Side-chain replacements in a minibinder against DNA polymerase III subunit gamma/tau

The target is DNA polymerase III subunit gamma/tau from Marivirga.

Target sequence: MQERKLITFNEENIKLQLKEFLEKEKNNIGALSANALTNSFKLDGNSIIIQLTNLLEVDAIEQIKADLINYLRGAFGIAELQLNHEVSAQNAIERPYTPKEKLEAMMKKNPALEKLKEKFGLDTDF

Starting binder sequence: SAEEILKEQILNFLGIILAESLKRGRSVKSVRRQVKRIVKYVREEMGVKTLTEEMLLEKIKEPLN

A model of the two together, with the target as the first chain:
Amino acid sequence: MQERKLITFNEENIKLQLKEFLEKEKNNIGALSANALTNSFKLDGNSIIIQLTNLLEVDAIEQIKADLINYLRGAFGIAELQLNHEVSAQNAIERPYTPKEKLEAMMKKNPALEKLKEKFGLDTDF
Amino acid sequence: SAEEILKEQILNFLGIILAESLKRGRSVKSVRRQVKRIVKYVREEMGVKTLTEEMLLEKIKEPLN
């Protein structure tokens, strides 16, 4: 029986294996699934925890999860390897904007609105 | 068109500001006077000729979403 070469389970090799999976499966997975795999991740024991930005990426990861887990388990030789996710608080946008936040975003997008605010002394600091 | 886009941006922007001013106790008369001045400037100096006082006053009355 031929002994398998095992890849060390670390961040660098995980990045490489994710990239190789993406290249191999590029035509078989959707663009949202492929983009979800480009997010950062954390290691927790034998678990890879992908840092997702929204709930659509959660669904996208679930669609490919079984194939990706099997690929990674084979590459690292870890039968109990798990793939999980979390939505980062800094990337999660689940609440409505406040009026002040809306006004600030508008002025950033269109400087003419900031000039209008200054011209008439409009109060945007609620 | 570019004019219509700018008009919508101005209406949304001013609608939030002036509605909040009313909530904070600014008089309706004072707000109406400011609407007149602002709309004149926007029409004449910013080139948004389709903006009216009525449009802005209506925007102020809409519930915030």

All structures and changes in binding described here are computed predictions, untested by measurement.

The first mutant applies Q9N/I10M/L14F/R24D to the starting binder, which serves as the template, the best design so far. The predicted verdict is greatly reduced binding. In the template, the binder's first helix uses Q9 to hydrogen-bond to target N110, L14 to contact target L116 and R24 to contact target F126, while I10 only grazes the target. The mutant cannot be placed reliably, so its contacts cannot tell us which replacement is responsible. The template is kept.

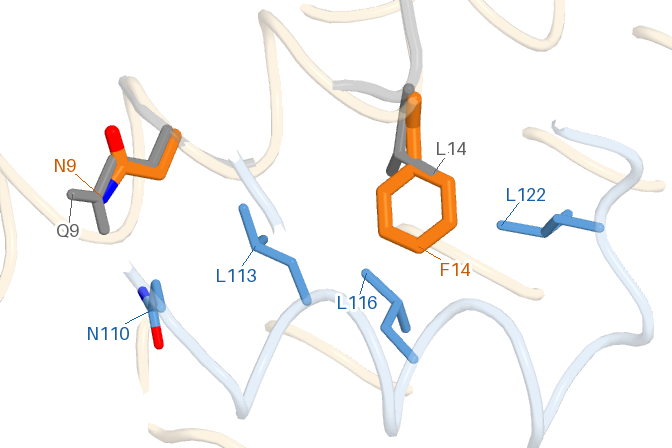
L14F and Q9N, with the mutant laid onto the template's pose, near target N110, L113, L116 and L122; old side chains are gray, new ones orange and target residues blue. These views use one predicted model apiece and draw its polar contacts as dashes; a bond that most other predictions lack is treated as absent in the text.

The complex formed by the target and the binder bearing Q9E/S21Y is predicted to be tighter than with the template. E9 keeps the hydrogen bond to target N110. Further along the first helix, S21 has no lasting contact, whereas Y21 lies against target D123 and F126 and hydrogen-bonds to the D123 backbone. Binder I17 also gains target F126. Tyrosine plausibly helps by spanning a gap that serine cannot, although this pair does not separate the replacements. The mutant becomes the template.

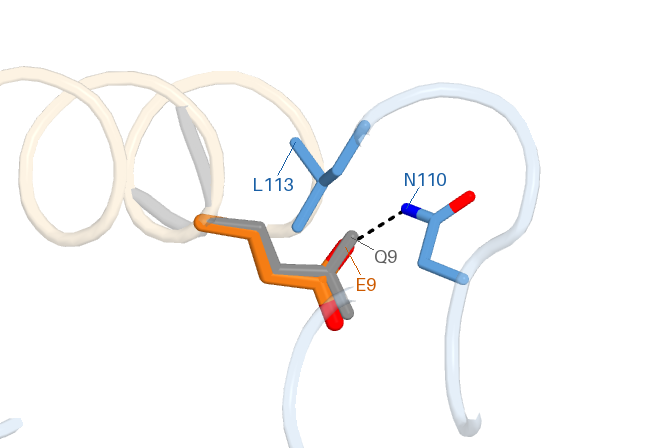
Q9E, with the old binder laid onto the new pose, beside target N110 and L113.

In the I17A/R24S mutant, the modelled bond with the target is much weaker than in the template. Binder I17 nestles among target L103, L122, T124 and F126, and alanine reaches only L103. S24 gives up target F126, and binder Y21 no longer rests on target D123. New contacts elsewhere, including binder I5 with target N27 and N28, apparently cannot make up for the lost packing. Neither replacement is kept.

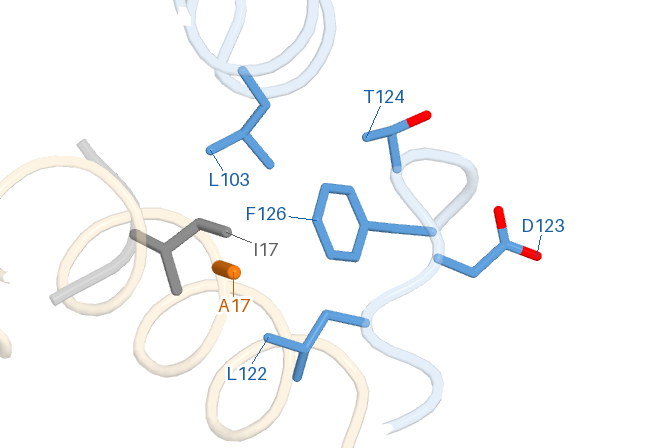
I17A among target L103, L122, D123, T124 and F126.

The computed verdict on I16V/Q34R is reduced binding. Valine, one carbon smaller than isoleucine, retains target P99 and L103 but loses K102 and M106. On the binder's second helix, R34 adds a hydrogen bond to the backbone of target F120, and I38 gains target L122. The losses may outweigh the gains, but the two replacements cannot be judged separately. The template stands.

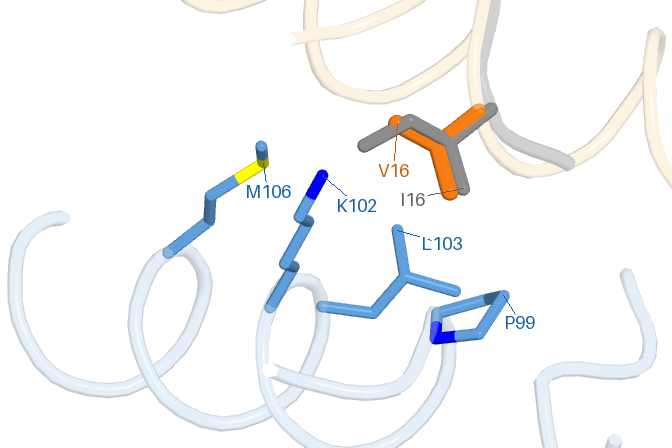
I16V beside target P99, K102, L103 and M106.

With N12F/I16F/Y21F/R24S, the complex is expected to be far looser than with the template. F12 settles against target M106, and F16 trades target K102 and M106 for F126. F21, lacking the hydroxyl, loses the hydrogen bond to target D123 and moves to L122, while S24 loses target F126. Adding aromatic rings does not appear to compensate for these disturbances, and the mutant is discarded.

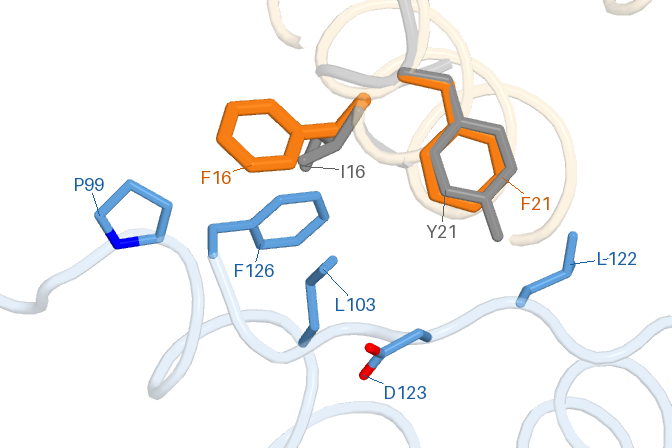
I16F and Y21F, with the old binder laid onto the new pose, near target P99, L103, L122, D123 and F126.

In the I10Y/I16Q mutant, the predicted association is much weaker than in the template, which is retained. No dependable bound structure emerges, so any explanation rests on the old contacts. Glutamine would bring a polar amide to the nonpolar surface of target P99, L103 and M106. Tyrosine would add bulk where binder I10 only brushes target L113 and L116. Either could be costly.

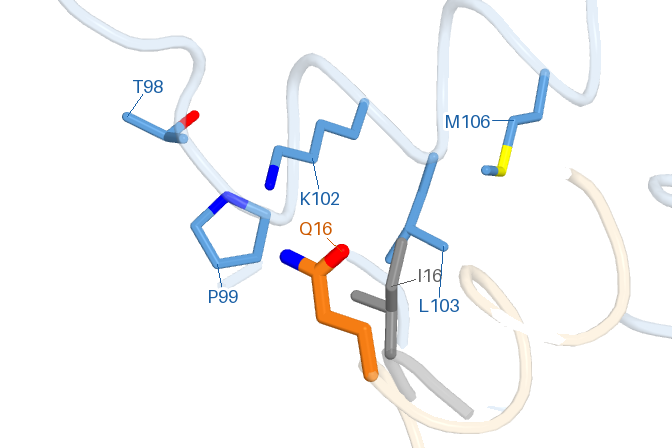
I16Q, with the mutant laid onto the template's pose, near target P99, K102, L103 and M106.

For I17Y/E62L, the predicted verdict is reduced binding. Y17 keeps much of the isoleucine's packing and hydrogen-bonds to the backbone of target D123, but binder Y21 loses its own bond to that backbone. Binder F13 also loses target K117, and binder I16 loses target M106. The larger ring may therefore gain its contacts at its neighbours' expense. Position 62, in a binder loop, makes no lasting contact in either form. The template is unchanged.

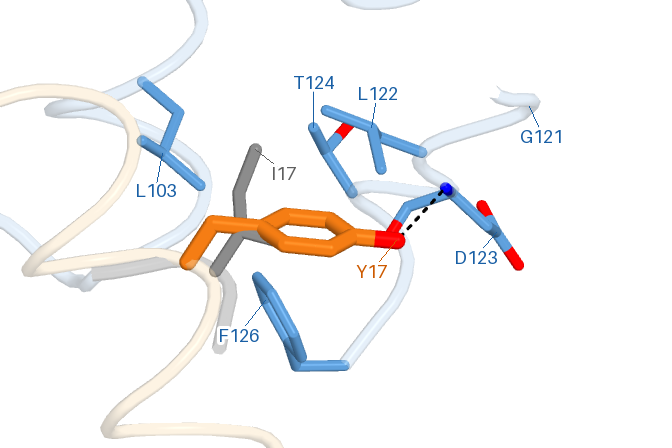
I17Y among target L103, L122, D123, T124 and F126.

The binder bearing L14V/Y21F/R37K/E62L is predicted to form a far looser complex than the template does. The shorter V14 only skims target L116, while K37 preserves the arginine's contact with target F120. F21 again leaves target D123 and F126 for L122, which suggests that the tyrosine hydroxyl holds the ring in place. Binder I16 loses target P99 and M106 as well. Despite new hydrogen bonds from binder R24 and Q34 to the target backbone, the mutant is set aside.

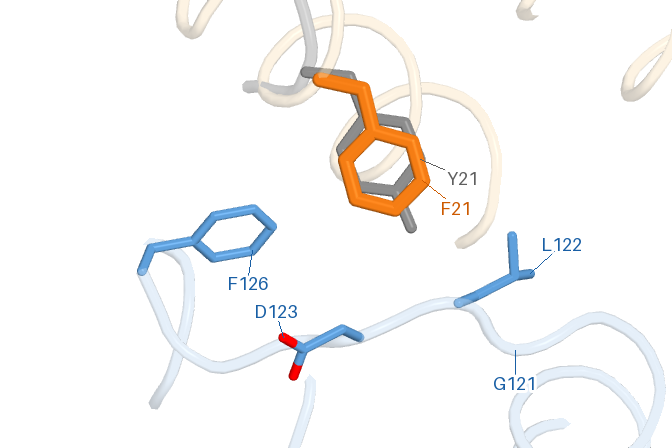
Y21F beside target G121, L122, D123 and F126.

In the L14Y/M46L mutant, the computed bond with the target is much weaker than in the template. Where L14 simply rests on target L116, Y14 also reaches K117 and L122 and hydrogen-bonds to the backbone of target L113 and K117. L46, on the second helix, meets target L116. However, binder I17, Y21 and V42 lose their packing against target F126, D123 and L116, respectively. A bulky residue at 14 may thus unsettle the surrounding fit. Both replacements are dropped.

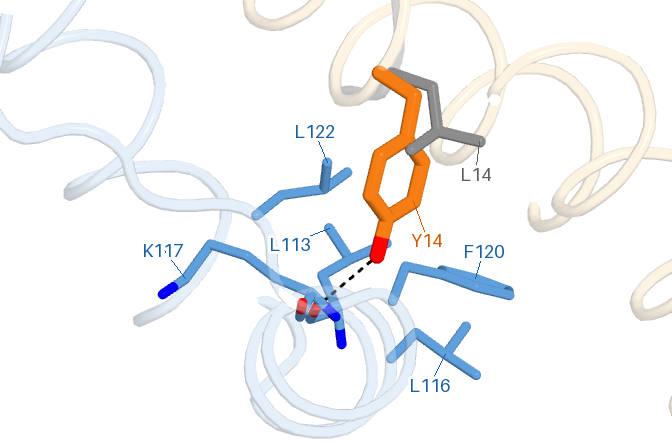
L14Y among target L113, L116, K117, F120 and L122.

The modelled verdict on A2M/Y21S is reduced binding. Returning to serine removes the hydrogen bond to target D123 and the packing against D123 and F126, and binder I17 loses F126 too. Because binder position 2 has no stable contact with either side chain, this comparison points to Y21 as the likely source of the earlier gain from Q9E/S21Y. The template keeps its tyrosine.

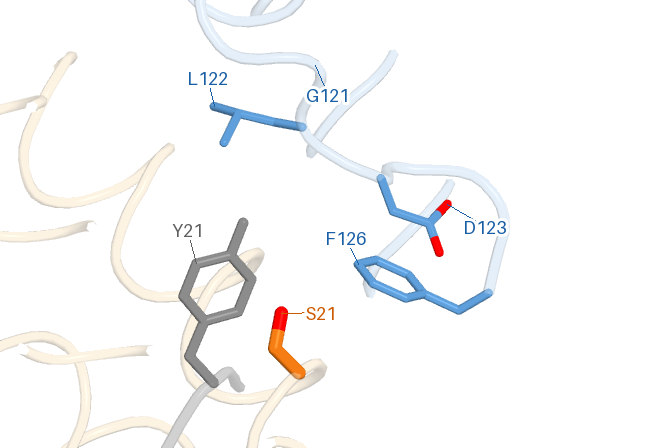
Y21S beside target G121, L122, D123 and F126.

The complex formed with the binder bearing I16V/L18F/E45D/L64A is predicted to be tighter than with the template. F18 reaches target L122, which leucine does not, and binder I38 joins it there. The backbone of A64, in a binder loop, hydrogen-bonds to target K102, while D45 stays out of the interface. V16 again gives up target K102 and M106, and binder I17 loses target F126. Since I16V also occurs in a mutant that fares worse, the new contacts at 18 and 64 are the more plausible explanation, though neither is isolated. All four replacements pass into the new template.

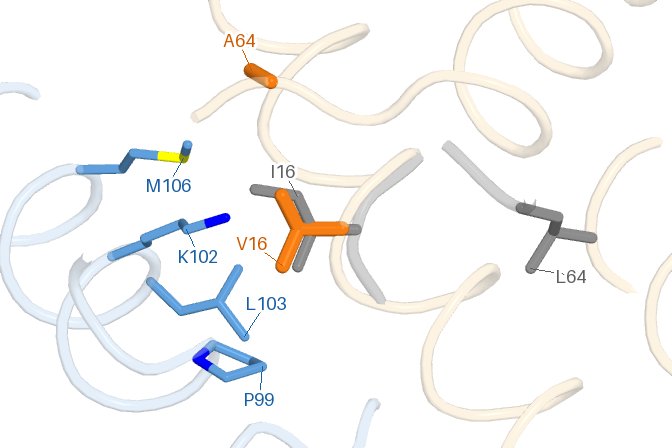
I16V and L64A near target P99, K102, L103 and M106.

In the L6Q/E9I/R24M/Y41V mutant, binding is expected to be much weaker than in this template. On the second helix, Y41 spreads across target L116, K119 and F120, whereas valine reaches only F120, and binder V42 loses L116 as well. I9 exchanges the hydrogen bond to target N110 for contact with L113. Q6 loses a marginal contact, and M24 still meets target F126. The missing ring and hydrogen bond are both likely contributors, and the template stays.

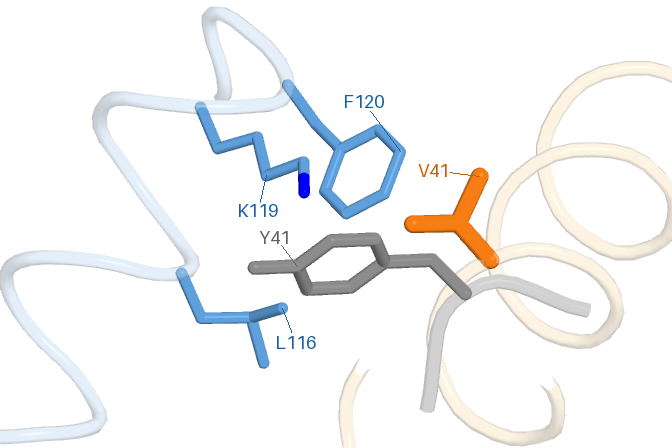
Y41V beside target L116, K119 and F120.

The predicted verdict on F13L/L14V/Y21F/Y41I is greatly reduced binding. In the template, F13 sits among target L103, M106, M107, L113 and K117, a largely hydrophobic pocket well suited to a phenyl ring. This mutant shrinks that side chain along with three others at the interface. Its position on the target is too uncertain to apportion the loss, and it is not carried forward.

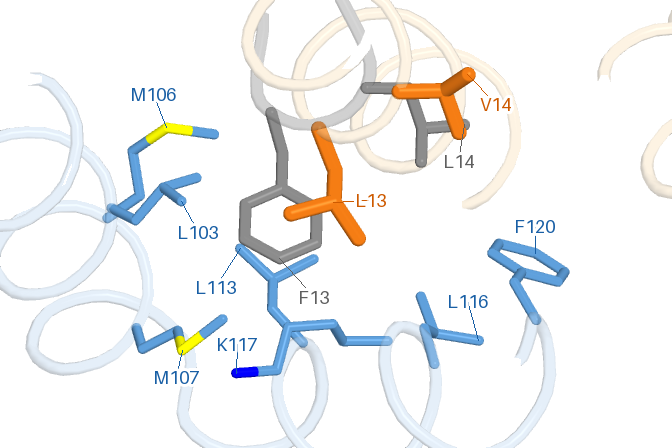
F13L and L14V near target L103, M106, M107, L113, L116, K117 and F120.

With E4M/I10V/V16I/Y21S, the modelled complex is looser than with the template. I16 recovers target K102 and M106, while M4 and V10 change little at the interface. S21 once more loses target D123 and F126. It seems that neither the restored isoleucine nor new hydrogen bonds from binder R24 and Q34 to the target backbone can stand in for the tyrosine. The template is retained.

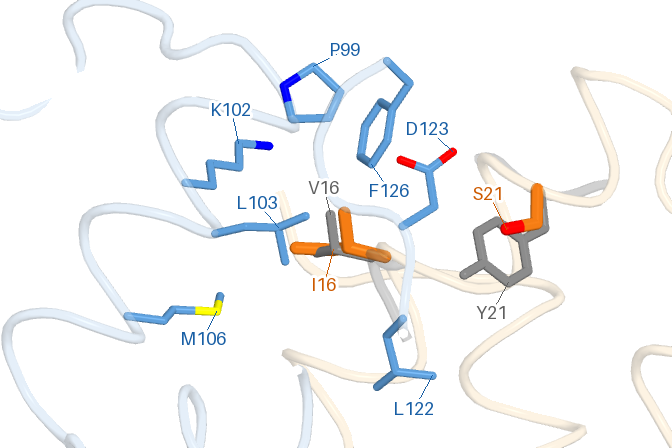
V16I and Y21S near target P99, K102, L103, M106, D123 and F126.

In the I10L/F13R mutant, the predicted bond with the target is far weaker than in the template. No trustworthy bound arrangement is available to explain this. I10L is a conservative change at a glancing contact, so suspicion falls mainly on F13R, which would put a charged group among the target's leucines and methionines. Burying a charge without a partner is generally expensive. The mutant is discarded.

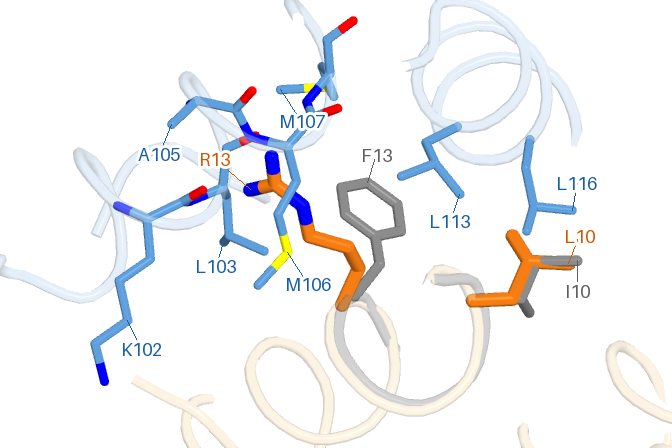
F13R and I10L, with the mutant laid onto the template's pose, near target L103, M106, M107, L113 and L116.

The computed verdict on L6H/E9D/F13L/Y21S is greatly reduced binding, and the template again stands. The mutant's placement is unresolved. Judging from the template, D9 may be too short to reach target N110, L13 may underfill the hydrophobic pocket, and S21 would forfeit target D123 and F126. Binder position 6 is only at the fringe of the interface.

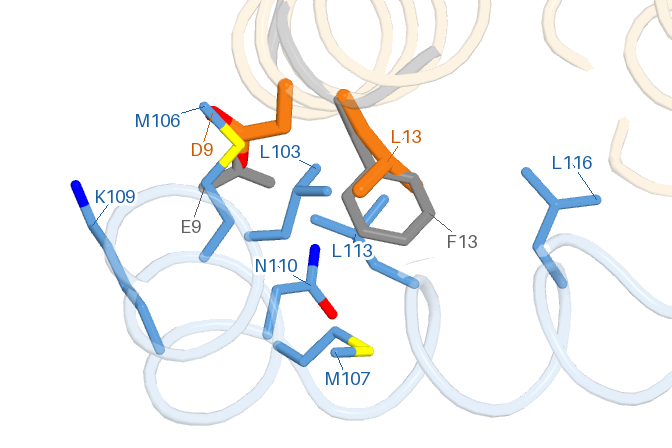
F13L and E9D, with the mutant laid onto the template's pose, near target L103, M106, M107, N110 and L113.

The binder bearing F13Y/Y41F is expected to form a far looser complex than the template does. Y13 stays in the pocket but loses target K117, while F41 keeps the tyrosine's partners and adds target K115. Binder I10, N12 and M46 gain contacts, but binder L14, F18 and Y21 lose their packing against target L116, L122 and D123, respectively. A hydroxyl in the pocket may shift the first helix, although a cost from Y41F cannot be excluded. Neither replacement is kept.

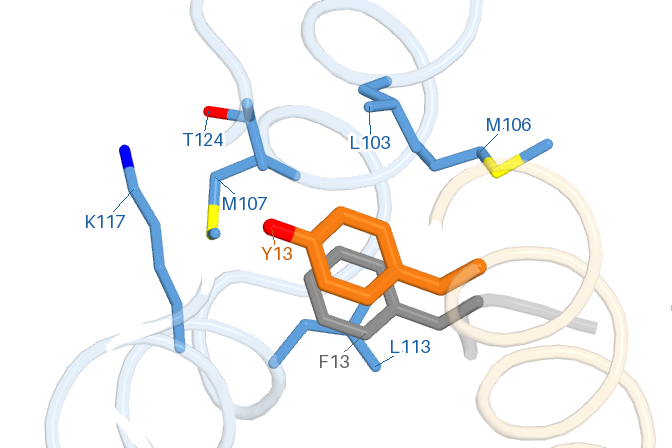
F13Y among target L103, M106, M107, L113, K117 and T124.

In the N12E/F13W mutant, the modelled association is much weaker than in the template. E12 forms a salt bridge with target K102. W13 keeps the phenylalanine's partners, adds target L116 and L122, and hydrogen-bonds to the backbone of target L103. Against these and other gains, binder L14 loses target L116 and binder A64 loses its bond to target K102. The contacts do not readily explain so large a decline, though the indole may crowd the pocket. The template is unchanged.

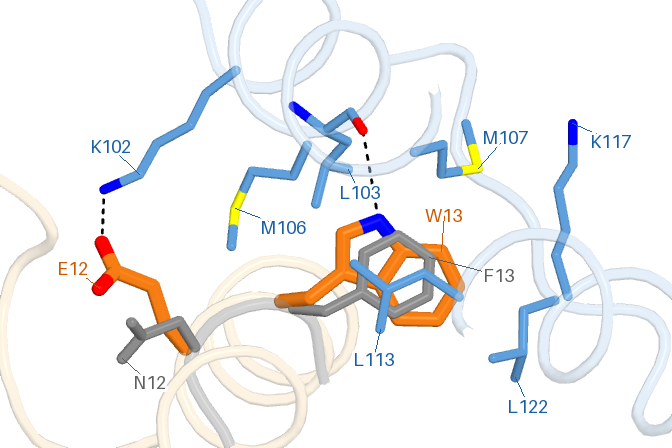
F13W and N12E near target K102, L103, M106, M107, L113, K117 and L122.

The best design overall is the starting binder with Q9E/I16V/L18F/S21Y/E45D/L64A. It is predicted to bind far better than the start, and its interface is modelled with confidence.

Final binder sequence: SAEEILKEEILNFLGVIFAEYLKRGRSVKSVRRQVKRIVKYVREDMGVKTLTEEMLLEKIKEPAN

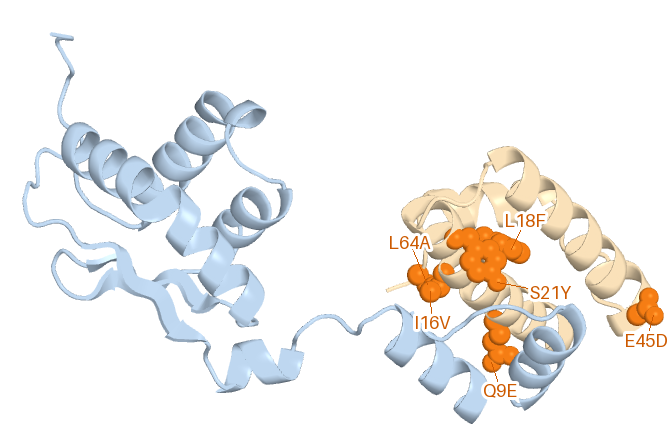
The whole final complex, with the target pale blue, the binder pale orange and the side chains that differ from the start as orange spheres.

The predictions favor a binder that covers the target's hydrophobic surface with closely fitted side chains and adds hydrogen bonds at the edges. On the first helix, this means phenylalanine at 13 for the pocket of target L103, M106, M107 and L113, leucine at 14 for target L116, and valine or isoleucine at 16 for target P99 and L103. Isoleucine at 17 and phenylalanine at 18 cover target L122. Tyrosine at 21 has the clearest support, offering a ring to target F126 and a hydrogen bond to the D123 backbone. Glutamate or glutamine at 9 reaches target N110, and the long side chains of binder E20 and R24 lie against target F126. On the second helix, the aromatic Y41, with R37, I38 and V42, covers the patch around target L116 and F120, while the loop backbone at 64 meets target K102.

The predictions disfavor mutants that make position 13 smaller, larger or more polar, resize 14 or 17, place a polar or aromatic residue at 16, strip the hydroxyl or ring from 21, or shorten 24 or 41. These replacements all come in combinations, so their individual costs remain inferences. Across the series, added contacts do not by themselves improve predicted binding, particularly when they displace well-fitted neighbours.